The binder, a nanobody, covered a mostly helical surface of an acyl carrier protein from Alphaproteobacteria, where a hydrophobic patch lay among charged side chains and ran into an adjoining loop. All structures and binding outcomes were computed rather than measured.

Target sequence: MSYTTLRSFISEEFAPDISPENLSDDLDLIETGIVDSLGVLKLIAFLEGEFDLNITPDELDADLYRTIGLIEAMITSKQMKVAV

Starting binder sequence: QVQLVESGGGLVQPGGSLRLSCAASGFEEYAPYVPVMGWFRQAPGQGLEAVAAILRKSGSTYYADSVKGRFTISRDNSKNTLYLQMNSLRAEDTAVYYCAALLYRGRRHSSFLDYWGQGTLVTVSS

The predicted pose of the binder on its target:
């Protein structure tokens, strides 16, 4: 819900044949080929721009972006730090 | 208009070094929308692989696992030039290397504009 923009972005940019509501939170975006190495960089750029996040060097690990659930957890964690 | 021009490719022996350059121009109109610049490569018969990138907002650098510790990406903002220092080169690094700019345009149909250079060939061979 709070991350409807994330699901829409992933659907529109990487998986146009899958509507945002049909993207499972635990779907492996990398293993399925939905997001390749170029896609991970685009996803990170989207997160920095859309959610005003600063992605650190230790957060440039593709495994951190493997599922929508992981990405949502990262957004929540970083937004809580910015608010403090 | 956006233009990316790569240079510095060539033939080098295993264990050697090369420094690639990418001269960028025409991004002034898009400055707040160029969140990622980087180097990508494509070996014959293979798909495109991200090699290294710089995130504009954080300044953080990305490297593929296959090149970590051997390659260094850097940017000289005064020259508007992106560099890739490639050390300890291996035969597996043989590819056409492309400079790219990934412009995020906000939430819309096709959120990204991808700009690519013409490519520069790196051959690592005895």
């Amino acid at each position: 819900m709070s991350y409807t923009t994330l699901r829409s972005f992933i659907s529109e940019e990487f998986a146009p044949d899958i509507s945002p509501e049909n993207l499972s939170d635990d779907l492996d975006l990398i293993e399925t080929g939905i997001v390749d190495s170029l896609g991970v960089l685009k996803l990170i750029a989207f997160l920095e721009g859309e959610f005003d996040l600063n992605i650190t060097p230790d957060e440039l690990d593709a495994d951190l972006y493997r599922t929508i659930g992981l990405i949502e957890a990262m957004i929540t964690s970083k937004q809580m730090k910015v608010a403090v | 208009q956006v233009q990316l021009v790569e240079s510095g490719g060539g033939l080098v022996q295993p264990g050697g070094s090369l420094r690639l350059s990418c001269a960028a121009s025409g991004f002034e109109e898009y400055a707040p929308y160029v969140p990622v610049m980087g180097w990508f490569r494509q070996a014959p018969g293979q798909g495109l692989e991200a090699v290294a990138a710089i995130l504009r907002k954080s300044g953080s650098t990305y490297y593929a696992d296959s090149v970590k510790g051997r390659f260094t990406i850097s940017r000289d903002n005064s020259k508007n030039t992106l560099y890739l220092q490639m050390n300890s080169l291996r035969a597996e690094d043989t590819a056409v290397y492309y400079c790219a700019a990934l412009l995020y345009r906000g939430r819309r149909h096709s959120s990204f504009l991808d700009y690519w250079g013409q490519g520069t060939l790196v051959t690592v061979s005895s």

Numbering was sequential along each chain and followed no antibody scheme. Target residues L38, L41, I44, A45 and F46 made up the patch, along with F9 from another helix and I55 and L60 from the loop. The binder's framework covered L38 and L41, its CDR2 reached toward the loop, and its CDR3 spanned F9, K42 and F46. Each trial made one or two replacements in the template, meaning the best design up to that point.

Trial 1 introduced S111L+D114Y, and the predicted verdict on binding was strongly unfavorable. Binder S111 had touched target F9 and hydrogen-bonded through its backbone to E13, while binder D114 had formed a salt bridge with target K42. The variant could not be placed reliably on the target. Loss of the charge pair was a plausible cause, although the two replacements were not separated.

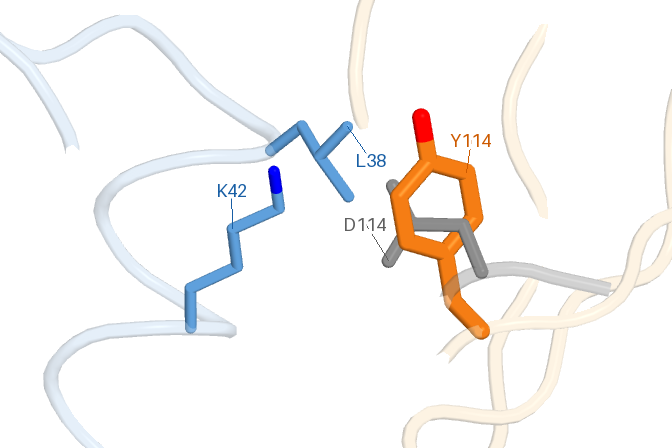
D114Y near target L38 and K42, with the old side chain in gray, the new one in orange and target residues in blue. Only one of the repeated predictions is pictured each time, with dashes for its possible hydrogen bonds; a bond that most other predictions lack is treated as absent in the text.

When P35L+Y62F was made in trial 2, predicted binding went down. Binder P35 had rested on target A45, and binder Y62 on target L41 and L60. Leucine added bulk and phenylalanine removed a hydroxyl, but no dependable bound arrangement emerged to show which change mattered.

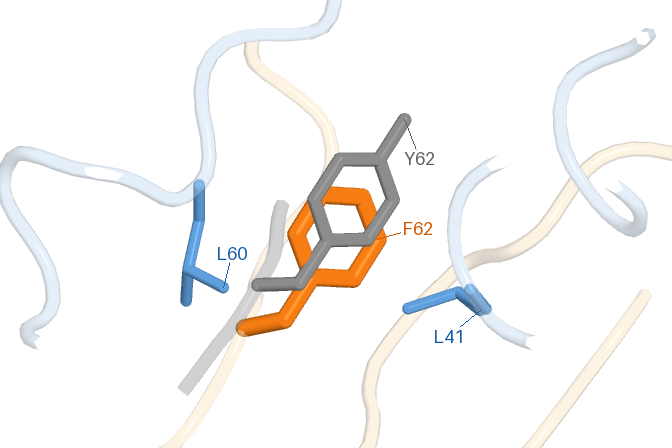
Y62F beside target L41 and L60.

With E29G+L55F in trial 3, the complex was predicted to form more readily. Binder position 29 made no lasting target contact in either form. In CDR2, L55 had touched target I44, E48, I55 and L60, whereas F55 gave up I55 and added L41 and A45. Elsewhere, binder R107 lost target S8. The broader ring probably covered the hydrophobic surface between helix and loop more fully, though a contribution from E29G could not be excluded. Both replacements entered the template.

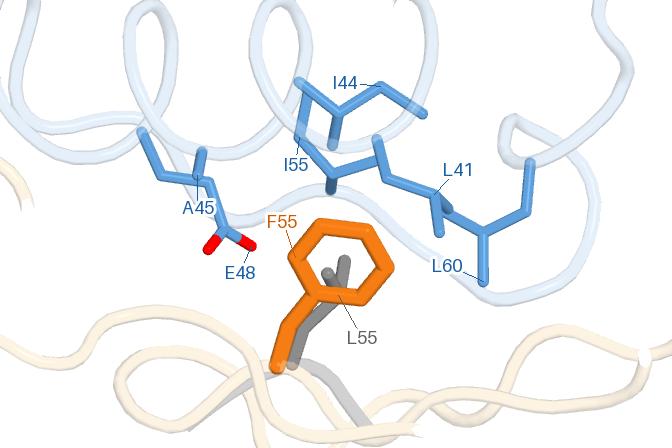
L55F among target L41, I44, A45, E48, I55 and L60.

Applying F55M+Y62S in trial 4 sent predicted binding sharply down. Binder F55 and Y62 had both lain against target L41 and L60, with F55 also reaching I44, A45 and E48. The variant had no well-defined position on the target. A flexible methionine and a small polar serine presumably could not stand in for two rings over the same leucines.

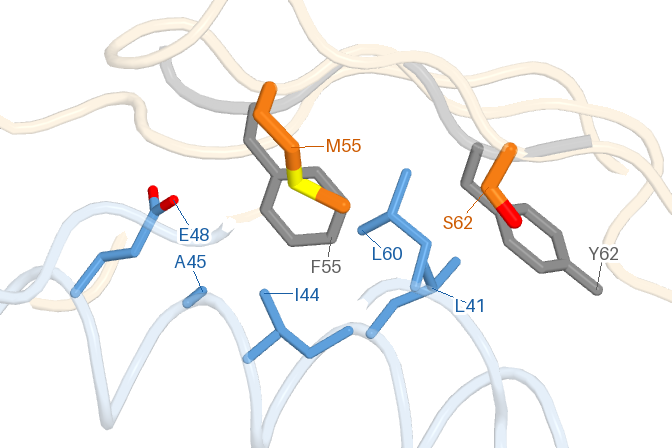
F55M+Y62S with target L41, I44, A45, E48 and L60.

For S60Y in trial 5, predicted binding stayed about level. Binder S60 had hydrogen-bonded to the backbone of target I55 and touched P57. Tyrosine lay along I55, T56 and P57 without that bond, while binder F55 and K57 lost packing against target E48, and K57 against D52. The gains and losses may have cancelled, and the template kept its serine.

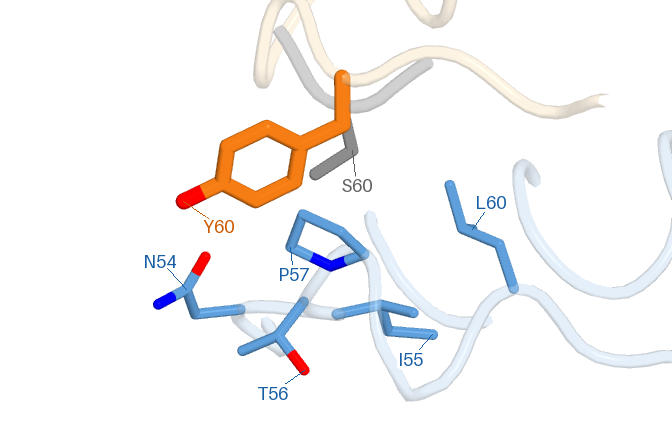
S60Y alongside target N54, I55, T56, P57 and L60.

The computed verdict on Y104L in trial 6 was neutral. Binder Y104, in CDR3, had leaned on target F46, whereas leucine found no consistent partner. Binder R107 also lost target T5, and binder S111 lost F9 and its backbone bond to E13. These contacts appeared to contribute little in this setting, and the replacement was not adopted.

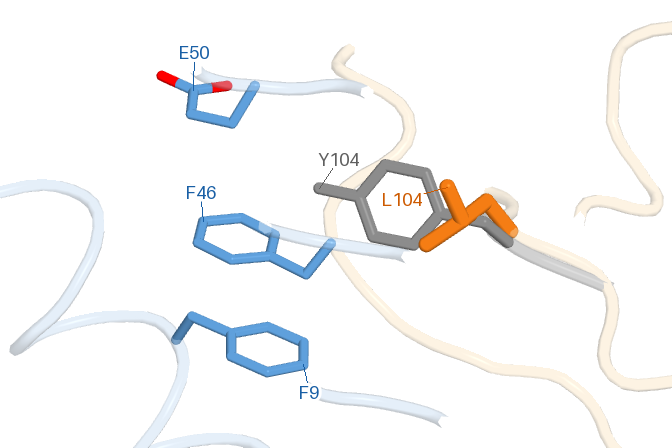
Y104L near target F9, F46 and E50.

Making P35A in trial 7 raised predicted binding. Proline at this CDR1 position had sat against target A45, which alanine only grazed, and binder A53 lost its contact with target L41. The contacts therefore did not explain the gain. Removing proline's backbone constraint may have helped the surrounding residues settle. A35 was carried forward.

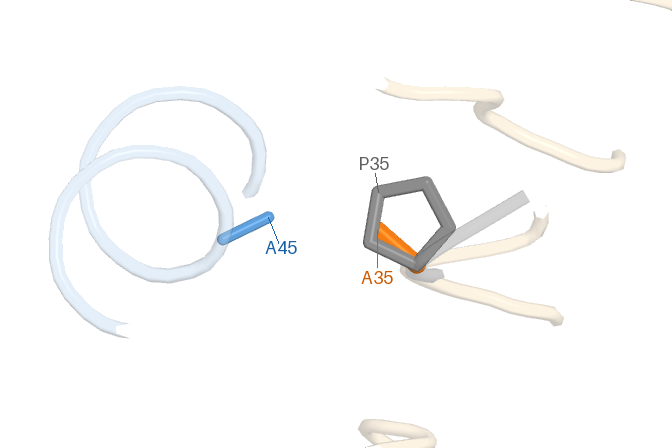
P35A next to target A45.

After F55R in trial 8, the complex was expected to form less readily. Arginine made a salt bridge with target E48, hydrogen-bonded to the I55 backbone and kept L60, but gave up the ring's contacts with L41, I44 and A45. Binder S58 lost its hydrogen bond to target E48, and binder K57 its packing on D52. The new polar bonds, which had to compete with water, apparently did not repay the lost hydrophobic cover.

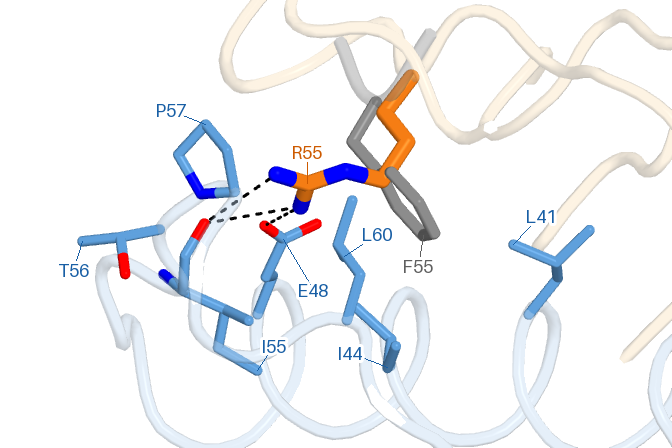
F55R among target L41, I44, E48, I55, T56, P57 and L60.

When R107L was applied in trial 9, modelled binding stayed flat. Binder R107 had touched target T5 and E50, while leucine held no persistent contact. Binder Y104 shifted from target F46 and E50 to A45, binder A53 regained target L41, and binder S111 lost target F9. CDR3 seemed able to rearrange here at little cost, and the template was unchanged.

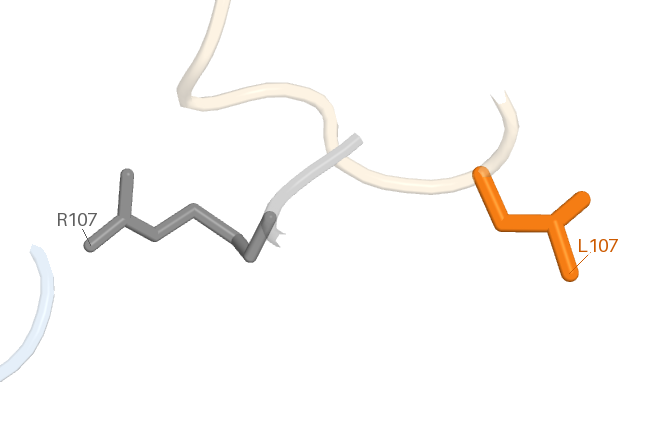
R107L, with the old binder laid onto the new pose and no target residue close enough to draw.

In the case of Y62V, trial 10, predicted binding fell. Binder Y62 had spanned target L41 and L60, but valine reached only L60. Binder A53 picked up L41, while binder Y104 lost its hydrogen bond to target E50 and S111 its contact with target F9. This single replacement suggested that hydrophobicity alone was insufficient at position 62, and that the side chain needed the reach to bridge both leucines.

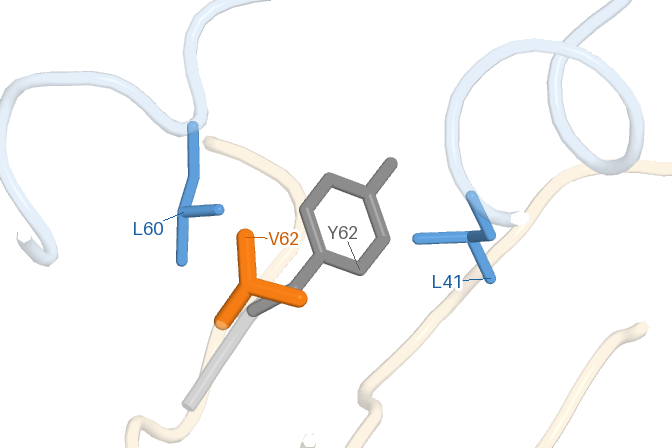
Y62V beside target L41 and L60.

Trial 11 combined S60R+D114F, and the modelled verdict was strongly unfavorable. The replacements removed the serine that bonded to the backbone of target I55 and the aspartate that paired with target K42. No credible binding geometry was obtained. As in trial 1, a large loss accompanied an aromatic residue at binder position 114, but the second replacement could have shared the blame.

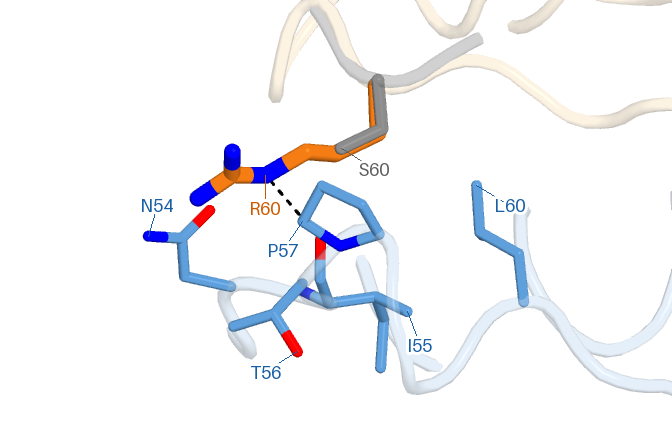
S60R alongside target N54, I55, T56, P57 and L60.

When F55K+S58N was made in trial 12, predicted binding dropped steeply. Lysine kept target I44, E48 and L60, adding a salt bridge to E48 and a hydrogen bond to the I55 backbone, but it lacked the ring's contacts with L41 and A45. Binder position 58 traded its hydrogen bond to target E48 for bonds to N54 and the I55 backbone. Although neither replacement was isolated, the result echoed F55R, with added polar bonds seemingly a poor exchange for aromatic packing.

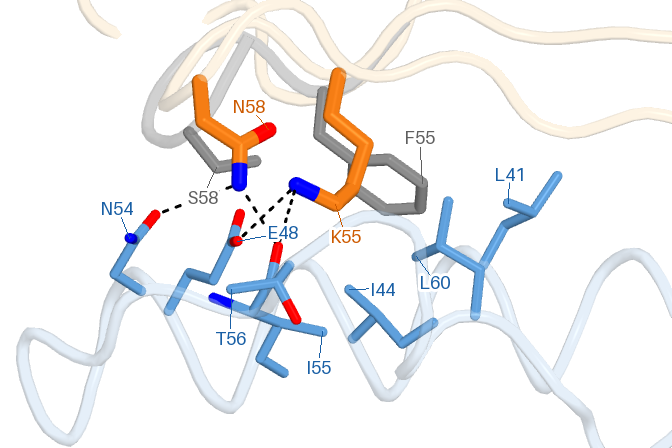
F55K+S58N with target L41, I44, E48, N54, I55, T56 and L60.

With T61I+Y104L in trial 13, the complex was predicted to form more readily. Binder position 61 only brushed target L60 before and after. L104 kept the tyrosine's contact with target F46 but not its hydrogen bond to E50. Nearby, binder H109 gained a hydrogen bond to target E12 and S110 gained target F46, while R107 lost target T5 and S111 lost target F9. Y104L alone had been neutral on an earlier template, so the benefit could have come from T61I, from the pair or from the changed background. Both replacements joined the template.

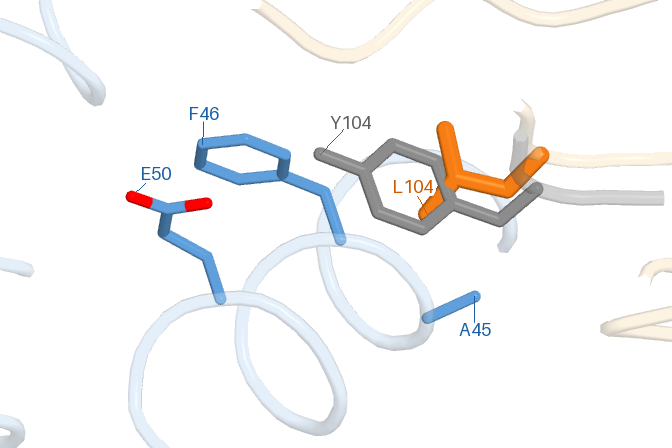
Y104L near target A45, F46 and E50.

Applying Y30L+A31L in trial 14 left computed binding flat. Neither CDR1 position engaged the target consistently, before or after. The leucines presumably had no target surface to bury, and they were not retained.

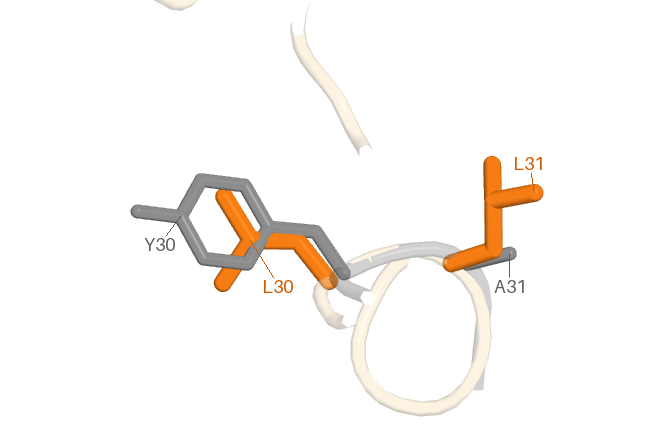
Y30L+A31L, with no target residue close enough to draw.

For F112E in trial 15, predicted binding went far down. Binder F112 had nestled among target F9, E13, K42 and A45, with a backbone hydrogen bond to E13, and glutamate maintained none of this. Binder H109 and S110 lost target E12 and F46, respectively, although binder R105 gained a salt bridge to E13. The ring probably anchored CDR3, and a carboxylate would have been ill suited to a partly hydrophobic site beside an acidic residue.

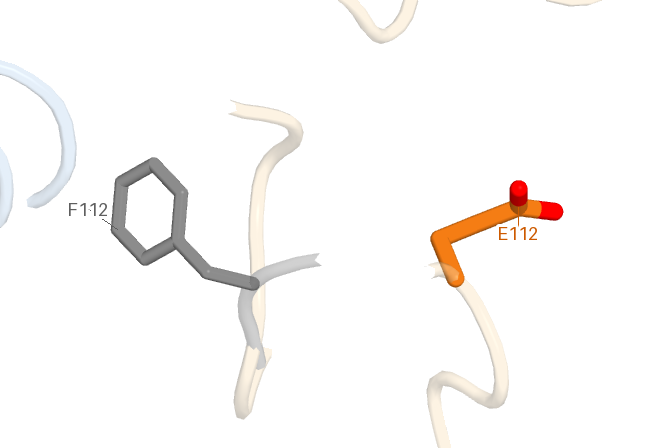
F112E, with the old binder laid onto the new pose and no target residue near enough to show.

The predicted verdict on G106P in trial 16 was neutral. Neither glycine nor proline at this CDR3 position stayed in contact with the target. The loop appeared to tolerate a more restricted backbone without profiting from it, and the template kept glycine.

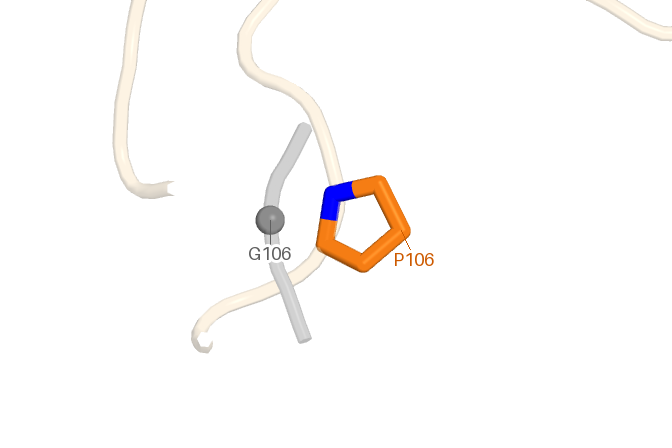
G106P, with no target residue within drawing range.

Making V34L+R108P in trial 17 left modelled binding about where it was. Neither binder position had a regular target partner in either form. Binder H109 lost its hydrogen bond to target E12, which suggested that this bond was dispensable. The pair was not carried forward.

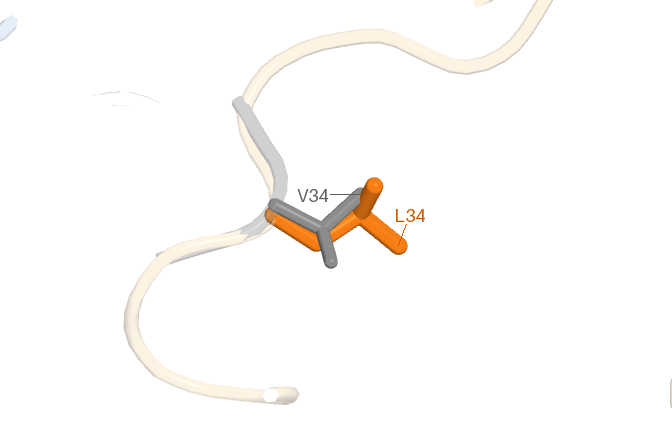
V34L, with no target residue close enough to draw.

After D114N in trial 18, the complex was expected to form less readily. The binder's aspartate had formed a salt bridge with target K42, whereas asparagine scarcely reached that lysine. Because the two side chains are similar in size, the loss pointed to the negative charge itself, consistent with both double replacements that had removed it.

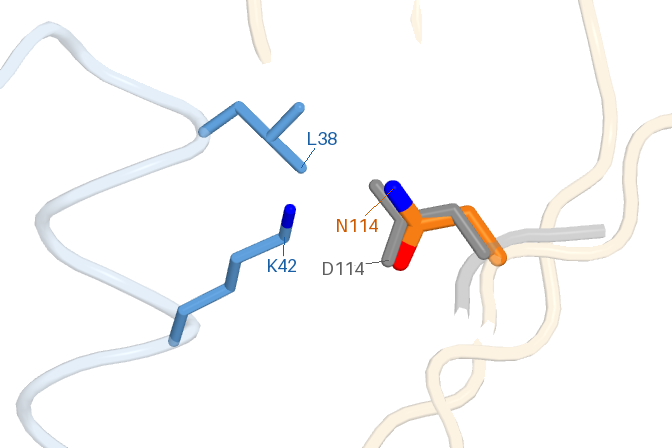
D114N near target L38 and K42.

The best design was the template from trial 13, which carried E29G+P35A+L55F+T61I+Y104L. It was predicted to bind far better than the starting design, with moderate confidence in the modelled interface.

Final binder sequence: QVQLVESGGGLVQPGGSLRLSCAASGFEGYAPYVAVMGWFRQAPGQGLEAVAAIFRKSGSIYYADSVKGRFTISRDNSKNTLYLQMNSLRAEDTAVYYCAALLLRGRRHSSFLDYWGQGTLVTVSS

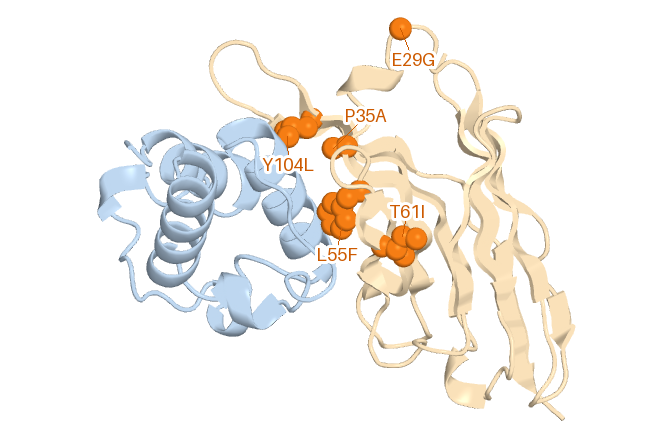
The whole final complex, with the target in pale blue, the binder in pale orange and the side chains that differ from the start as orange spheres.

Overall, the predictions favored aromatic cover of the target's hydrophobic surface from three binder positions: F55 over target L41, I44, A45 and L60, Y62 across L41 and L60, and F112 against F9, K42 and A45. They also favored a negative charge at binder position 114, opposite target K42. Binder F40, L102 and W116 covered target L38 but were never varied. Along the edge, the best design kept polar links from binder K57, S58 and S60 to target D52, E48 and the I55 backbone, respectively. Alanine was preferred to proline at binder position 35, and leucine sufficed at 104 against target F46.

The predictions disfavored trading the rings at 55 or 112 for charged residues, even when new salt bridges formed, as well as shortening the side chain at 62 or neutralizing 114. Leucines or prolines that made no steady contact with the target brought no predicted benefit.